# A nanobody against a helix-hairpin-helix protein, one side chain at a time

The starting design was a 112-residue nanobody, modelled with its three CDR loops and part of its framework against a patch of helices and loops. Its target was a DNA polymerase helix-hairpin-helix motif domain-containing protein from Eubacteriales, possibly just one domain of it.

Target sequence: MFPKAHAVAYVMMAWRIAWYKVFYPLEYYCAFFSIRASSFNYDTMCFGKETLENHMKNITMKPKDMQTGRESDTLKDMRIVQEMYARGFEFLPIDLKIAQDVNFQIIDGKIMPALSTIEGLGDKAATAILLATKDGAFLSKDDFKQRTKTSQTVIDKLSEYGILGDIPQSNQLSFI

Starting nanobody: EVQLVESGGGLVQAGGSLRLSCVASGIRVSSRPLAWYRQPPGNERDWVATIVAKSLFYADSVKGRFTVSRDNAKNTLYLQMNSLEPEDTATYYCWDYYSKIWGQGTLVTVSS

Folding the sequences together gives this model.
Amino acid sequence: MFPKAHAVAYVMMAWRIAWYKVFYPLEYYCAFFSIRASSFNYDTMCFGKETLENHMKNITMKPKDMQTGRESDTLKDMRIVQEMYARGFEFLPIDLKIAQDVNFQIIDGKIMPALSTIEGLGDKAATAILLATKDGAFLSKDDFKQRTKTSQTVIDKLSEYGILGDIPQSNQLSFI
Amino acid sequence: EVQLVESGGGLVQAGGSLRLSCVASGIRVSSRPLAWYRQPPGNERDWVATIVAKSLFYADSVKGRFTVSRDNAKNTLYLQMNSLEPEDTATYYCWDYYSKIWGQGTLVTVSS
Repeated sequence: MFPKAHAVAYVMMAWRIAWYKVFYPLEYYCAFFSIRASSFNYDTMCFGKETLENHMKNITMKPKDMQTGRESDTLKDMRIVQEMYARGFEFLPIDLKIAQDVNFQIIDGKIMPALSTIEGLGDKAATAILLATKDGAFLSKDDFKQRTKTSQTVIDKLSEYGILGDIPQSNQLSFI
Repeated sequence: EVQLVESGGGLVQAGGSLRLSCVASGIRVSSRPLAWYRQPPGNERDWVATIVAKSLFYADSVKGRFTVSRDNAKNTLYLQMNSLEPEDTATYYCWDYYSKIWGQGTLVTVSS
């Protein structure tokens, strides 16, 4: 095949991506972030452009050889999140009743991040939380820990994000 | 309904300190990304700081001088402002990322 035909194919693929991004922006971002969820970080990326750009600046002020590989990888995703904010799109807080383990979702014109975007929560743990949530509400943080097999560090983090709501530490009602 | 009420503003000499408070109702400060913004007289509102869980983010102009904290029992967000400069003169607002609600603001005036 001639080189000109290869150039045409690349232009047509780039045009299809640009068209999808223009006409189905939420679907584009949800798909992009779901594929790259391992590089996505909930607390630095999901709470507005100022926190995002502040974190990006902290990374980019370093010489490239002093950036970690993880920092360099997340910068690519951060630029896409920055674009999303510039277009006026937003994230929703993670809601345990609705959130998926590894996929981002469109809900009421906004994007709910996947559970796996939470630092220290891998895909298997995110799936365990998803399955346990389907079995019924959590009575306490101890109940959550037992049913999901997650670490105390993760449970504390979920509490600090407000994802666990107002549930007590233990099933105190069960002994009184 | 979400309400945010700032207080603690006032007149202070350069080099001085103030602690601003933002008392929340209708939300819990422990479970929300919250921010401080400021609006200098005749200027646009500038970002100052954000708290997300235990993560703290500060504008370059206030790093090392300002500290954000929370008291979950009092449902209050704080801004400790040290080594104040005349450029810090502004109305300071707290802001809730999820509800998009602003407080009414508290005026800080730093005299030279």

Residues are numbered sequentially along each chain, not by an antibody scheme. Every structure and outcome here was computed, and no affinity was measured.

The binder's Pro33, Val52, Tyr97 and Tyr98 gathered around the target's Phe47, while its Trp47, Thr50 and Phe57 lay along the helix bearing the target's Thr51 and Asn54. Salt bridges joined the binder's Arg28, Lys54, Asp60 and Lys100 to the target's Asp166, Glu160, Lys57 and Glu90, respectively. Each variant was made from the best design so far, the incumbent, and compared with it.

## The CDR3 tyrosines

Phenylalanine in place of the binder's Tyr98 left predicted binding about the same. Both rings rested against the target's Phe47 and Pro93, suggesting that the hydroxyl added little in this setting. The starting design remained the incumbent.

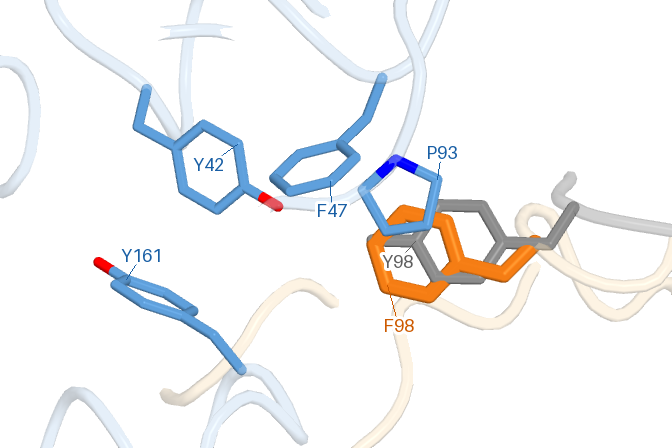
Phenylalanine in place of Tyr98 near the target's Phe47 and Pro93, with the old side chain gray, the new one orange and target residues blue. Each close-up shows one of several predicted models, with close polar atoms joined by dashes; the text counts only contacts that most of the models share.

According to the prediction, asparagine in place of Tyr97 made the binder far worse at holding the target. The tyrosine had covered the target's Phe47 and Gly48, and without it no reliable arrangement of the complex emerged. A small polar amide was probably a poor substitute on that nonpolar surface.

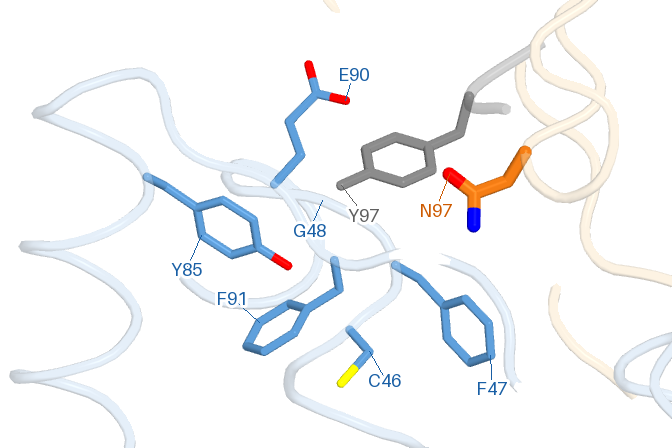
Asparagine in place of Tyr97, with the target's Phe47, Gly48 and nearby residues.

## Along CDR2

With arginine in place of the binder's Ser55, predicted binding went up. Serine had hydrogen-bonded to the target's Asp43, and arginine formed a salt bridge there instead. A long, positively charged side chain plausibly suited that carboxylate better than a short, neutral one. This variant became the incumbent.

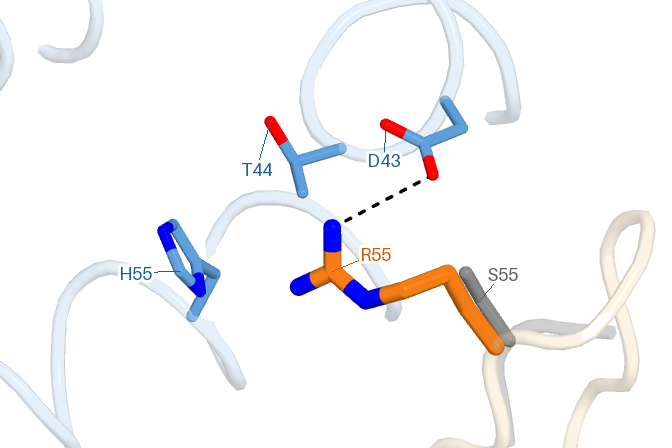
Arginine in place of Ser55, with the target's Asp43, Thr44 and His55.

My read on valine in place of the binder's Phe57: probably a large loss in predicted affinity. The ring had lain across the target's Thr51 and Asn54, but valine reached only Asn54, and the binder's Trp47 lost its own contact with that residue. Valine, though hydrophobic, seemed too small to cover this stretch of helix.

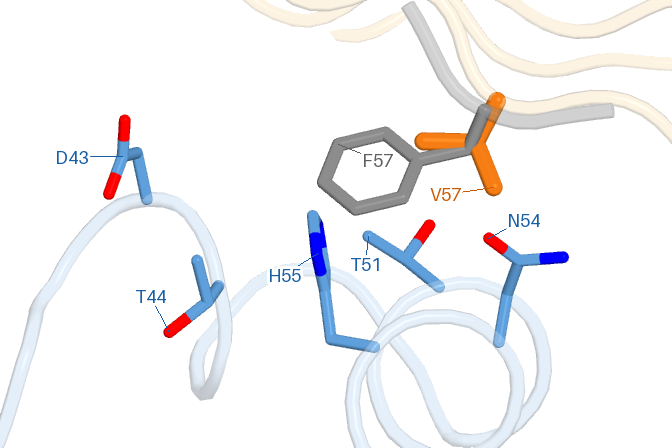
Valine in place of Phe57, with target residues including Thr51 and Asn54.

## Around the target's Glu90 and Phe47

Asparagine in place of the binder's Lys100 greatly weakened predicted binding. The lysine had paired with the target's Glu90, and the variant could not be placed on the target with confidence. Asparagine lacks both the charge and the reach of lysine, and either may have mattered.

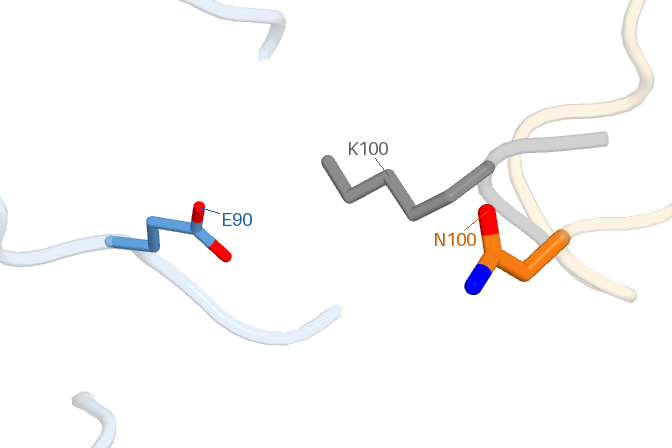
Asparagine in place of Lys100, with the target's Glu90.

Leucine in place of Pro33 made the modelled binder much worse at holding on. This CDR1 proline had sat against the target's Phe47, whereas the leucine variant had no dependable binding position. Proline is compact and restricts the backbone, so the change may have disturbed the local fit or the loop's shape.

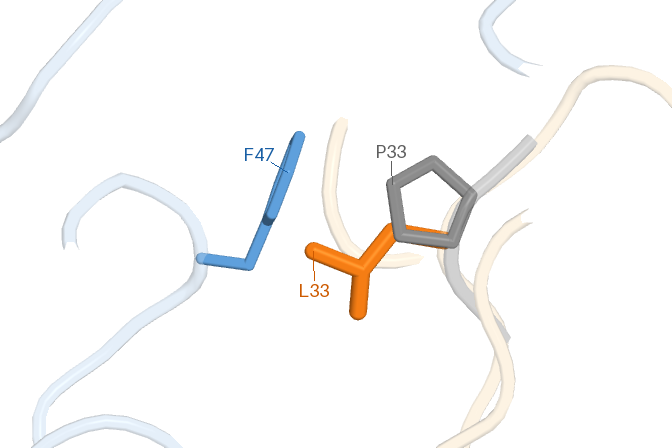
Leucine in place of Pro33 beside the target's Phe47, with the variant laid onto the earlier design's pose.

With phenylalanine in place of the binder's Tyr97, computed binding rose. The ring kept its contact with the target's Phe47 but gave up Gly48. Elsewhere, hydrogen bonds appeared from the binder's Thr50 to the target's Thr51, and from its Tyr98 to the backbone of the target's Tyr161. Removing the hydroxyl may have let the surfaces settle together more comfortably. The new incumbent carried both Arg55 and Phe97.

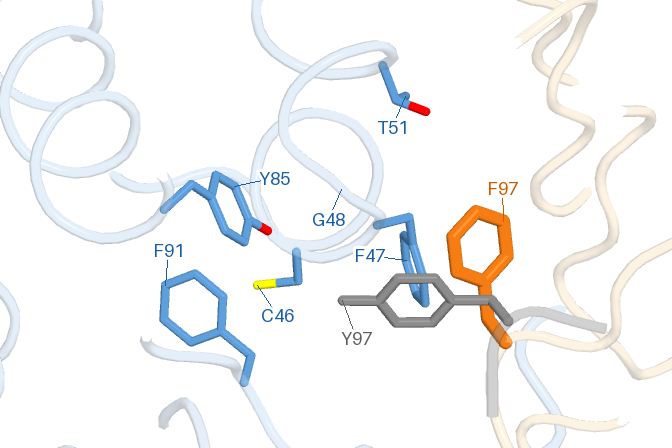
Phenylalanine in place of Tyr97, with target residues including Phe47, Gly48 and Thr51.

## Position 55 and CDR1

Serine in place of the binder's Arg55, restoring the original residue, looked like a large loss in predicted affinity. In this incumbent, arginine bridged to the target's Glu119 as well as Asp43, while serine only grazed Asp43. The binder's Tyr98 picked up a contact with the target's Gly162, apparently little compensation for the lost charge pairing.

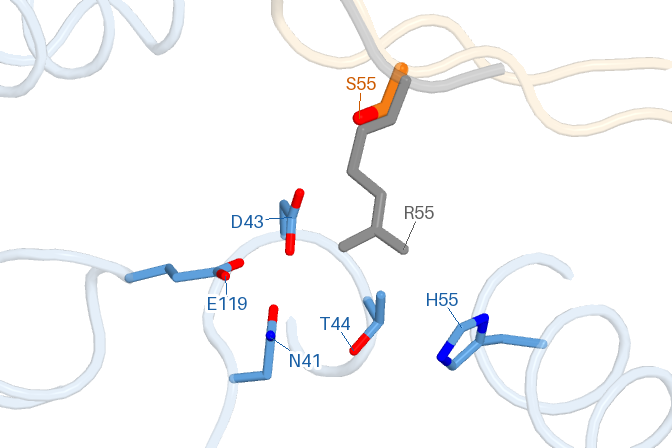
Serine in place of Arg55, with target residues including Asp43 and Glu119.

Valine in place of the binder's Pro33 sharply weakened modelled binding. As with leucine, a complex with proline against the target's Phe47 gave way to an uncertain one. Valine is close to proline in size, so excess bulk was unlikely to be the whole story. The ring's shape or its hold on the backbone seemed a better explanation.

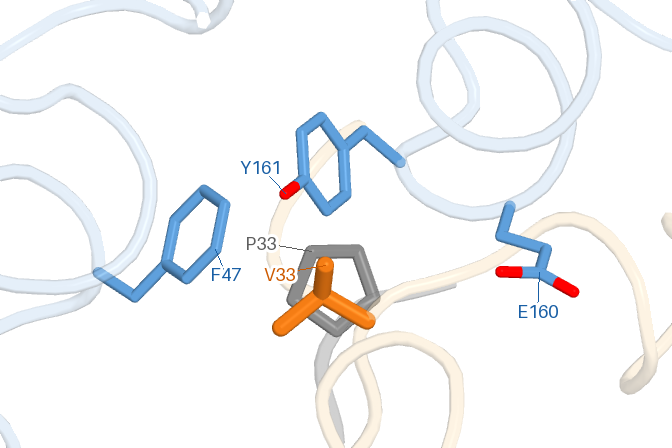
Valine in place of Pro33, with the target's Phe47, Glu160 and Tyr161.

## Position 97, against the target's Phe47

By the prediction, methionine in place of Phe97 left the binder far less able to hold the target. It still touched the target's Phe47, but the hydrogen bond from the binder's Thr50 disappeared. The binder's Val52 also parted from the target's Tyr161, and its Phe57 from the target's Thr44. A flexible chain may have supported the wider interface less well than a flat ring.

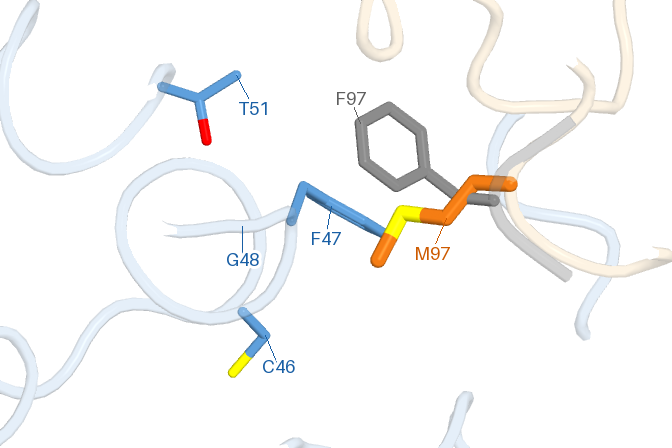
Methionine in place of Phe97, with the target's Cys46, Phe47, Gly48 and Thr51.

With tryptophan in place of the binder's Phe97, predicted binding went down. The larger ring touched the target's Cys46, Leu92 and Pro93 as well as Phe47, and hydrogen-bonded to the Cys46 backbone. The binder's Arg28 and Tyr98 gained contacts too. In CDR2, however, Thr50 lost its hydrogen bond, Val52 left the target's Asp43, and Phe57 left the target's Thr44. Accommodating the extra bulk probably cost more across the interface than it earned locally.

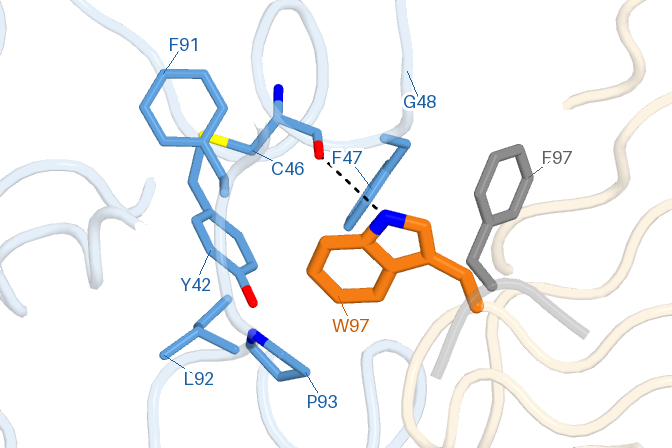
Tryptophan in place of Phe97, with target residues including Cys46, Phe47, Leu92 and Pro93.

My reading of valine in place of the binder's Phe97 was a likely loss in computed affinity. Valine scarcely reached the target's Phe47. The binder's Arg55 gained contact with the target's Thr44, but its Thr50 and Tyr98 lost hydrogen bonds to the target's Thr51 and Tyr42. Valine seemed too short, though the contacts did not explain why it cost less than methionine.

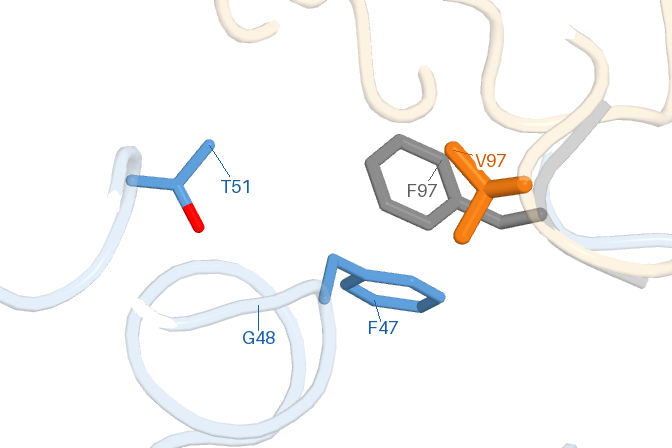
Valine in place of Phe97, with the target's Phe47, Gly48 and Thr51.

## CDR2 near the target's Asp43

Asparagine in place of the binder's Arg55 weakened predicted binding by a wide margin. It hydrogen-bonded to the target's Asp43, but the salt bridges to Asp43 and Glu119 were gone. A neutral hydrogen bond apparently could not stand in for a positive charge reaching both acids.

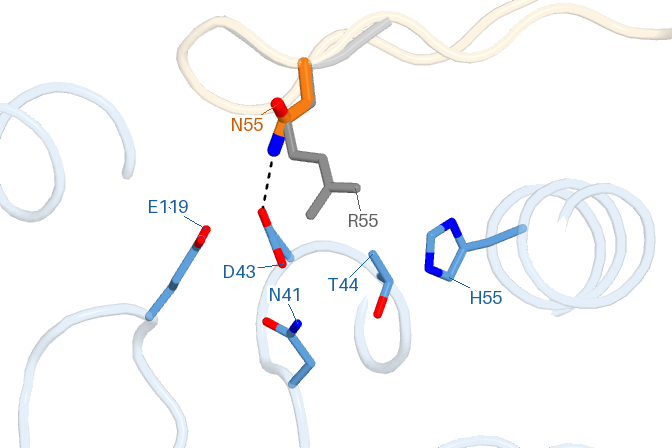
Asparagine in place of Arg55, with target residues including Asp43 and Glu119.

Threonine in place of Arg55 was predicted to make the binder much worse at holding the target. It only brushed the target's Asp43, and the binder's Thr50 no longer nestled against the target's Thr51. Like serine and asparagine, threonine was probably handicapped by being short and uncharged.

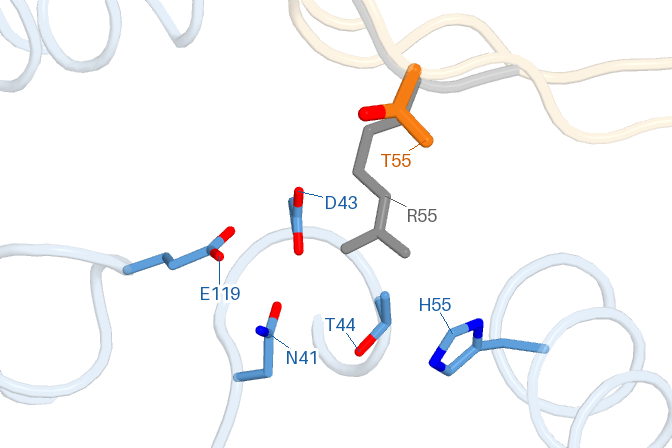
Threonine in place of Arg55, with the target's Asp43, Glu119 and nearby residues.

With leucine in place of the binder's Val52, modelled binding fell steeply. Leucine touched the same target residues, Asp43, Phe47 and Tyr161, but its neighbors rearranged. The binder's Arg28, Pro33 and Tyr98 found new contacts, while its Thr50, Phe57 and Tyr98 lost packing against the target's Thr51, Thr44 and Phe47, respectively. One extra carbon in a snug site may have nudged the binder out of position.

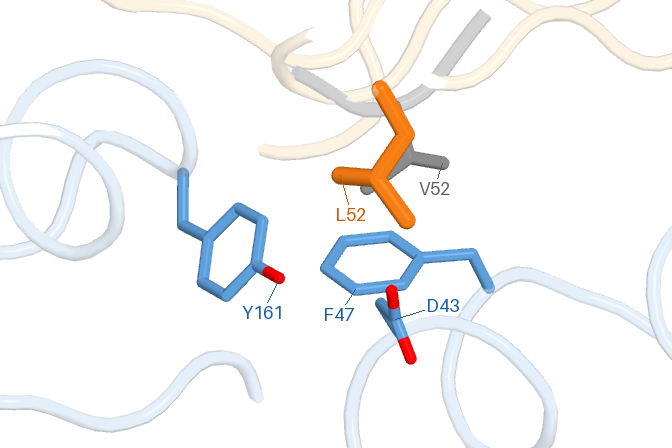
Leucine in place of Val52, with the target's Asp43, Phe47 and Tyr161.

## Near the target's Phe47 and Tyr161

For aspartate in place of the binder's Phe97, my read was a probable large loss in predicted affinity. The ring contact with the target's Phe47 was gone, and no trustworthy complex formed. Shielding a carboxylate from water against an aromatic surface is costly, which may explain why aspartate, like asparagine, suited this site so poorly.

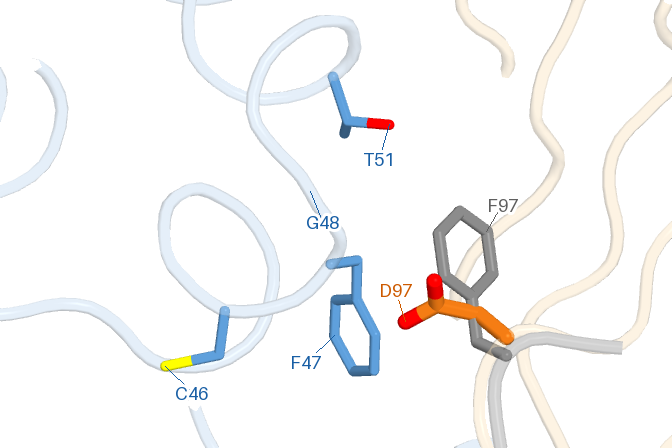
Aspartate in place of Phe97, with the target's Cys46, Phe47, Gly48 and Thr51.

Glycine in place of the binder's Ala53 strengthened predicted binding. Alanine had pressed against the target's Glu160 and Tyr161, whereas glycine hardly met either, and the binder's Arg55 gained contact with the target's Thr44. Losing the methyl group may have relieved crowding or freed the CDR2 backbone, though the contacts alone did not settle why. This variant became the incumbent.

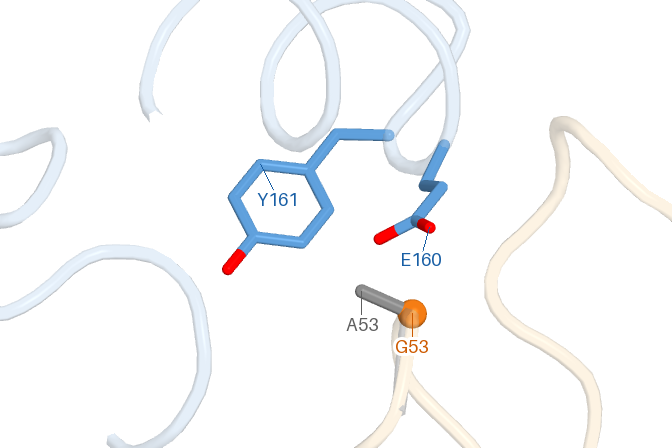
Glycine in place of Ala53, with the target's Glu160 and Tyr161.

## What this target wants

The best design overall carried Gly53, Arg55 and Phe97. Its interface was confidently modelled, and its predicted binding was far better than the starting design's.

Final nanobody: EVQLVESGGGLVQAGGSLRLSCVASGIRVSSRPLAWYRQPPGNERDWVATIVGKRLFYADSVKGRFTVSRDNAKNTLYLQMNSLEPEDTATYYCWDFYSKIWGQGTLVTVSS

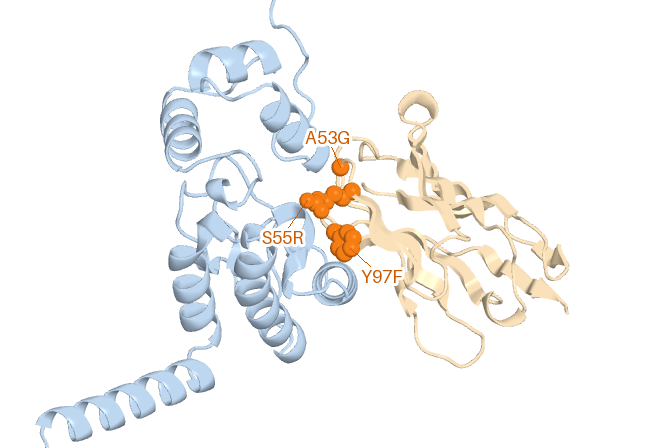
The whole final complex, with the target pale blue, the binder pale orange and the side chains that differ from the start as orange spheres.

The predictions favored a closely fitted nonpolar cluster around the target's Phe47, built from the binder's Pro33, Val52, Phe97 and Tyr98. Position 97 did best with a plain phenyl ring, ahead of larger, smaller, flexible and polar alternatives. Position 98 accepted phenylalanine early on, but that was not retested once the tyrosine had acquired hydrogen bonds to the target's Tyr42 and the backbone of Tyr161. Nearby, the models preferred the binder's Phe57 ring to valine along the target's Thr51 helix, and glycine to alanine at position 53.

Around this cluster, the predictions favored long, positive side chains facing the target's acids: Arg55 for Asp43 and Glu119, and Lys100 for Glu90. The binder's Lys54 and Asp60 also kept their salt bridges, though neither was varied. The changes to avoid, by these predictions, were short neutral residues at binder positions 55 and 100, leucine or valine in place of Pro33, small polar residues at 97, and extra bulk at 52 or 97, even where it brought new contacts.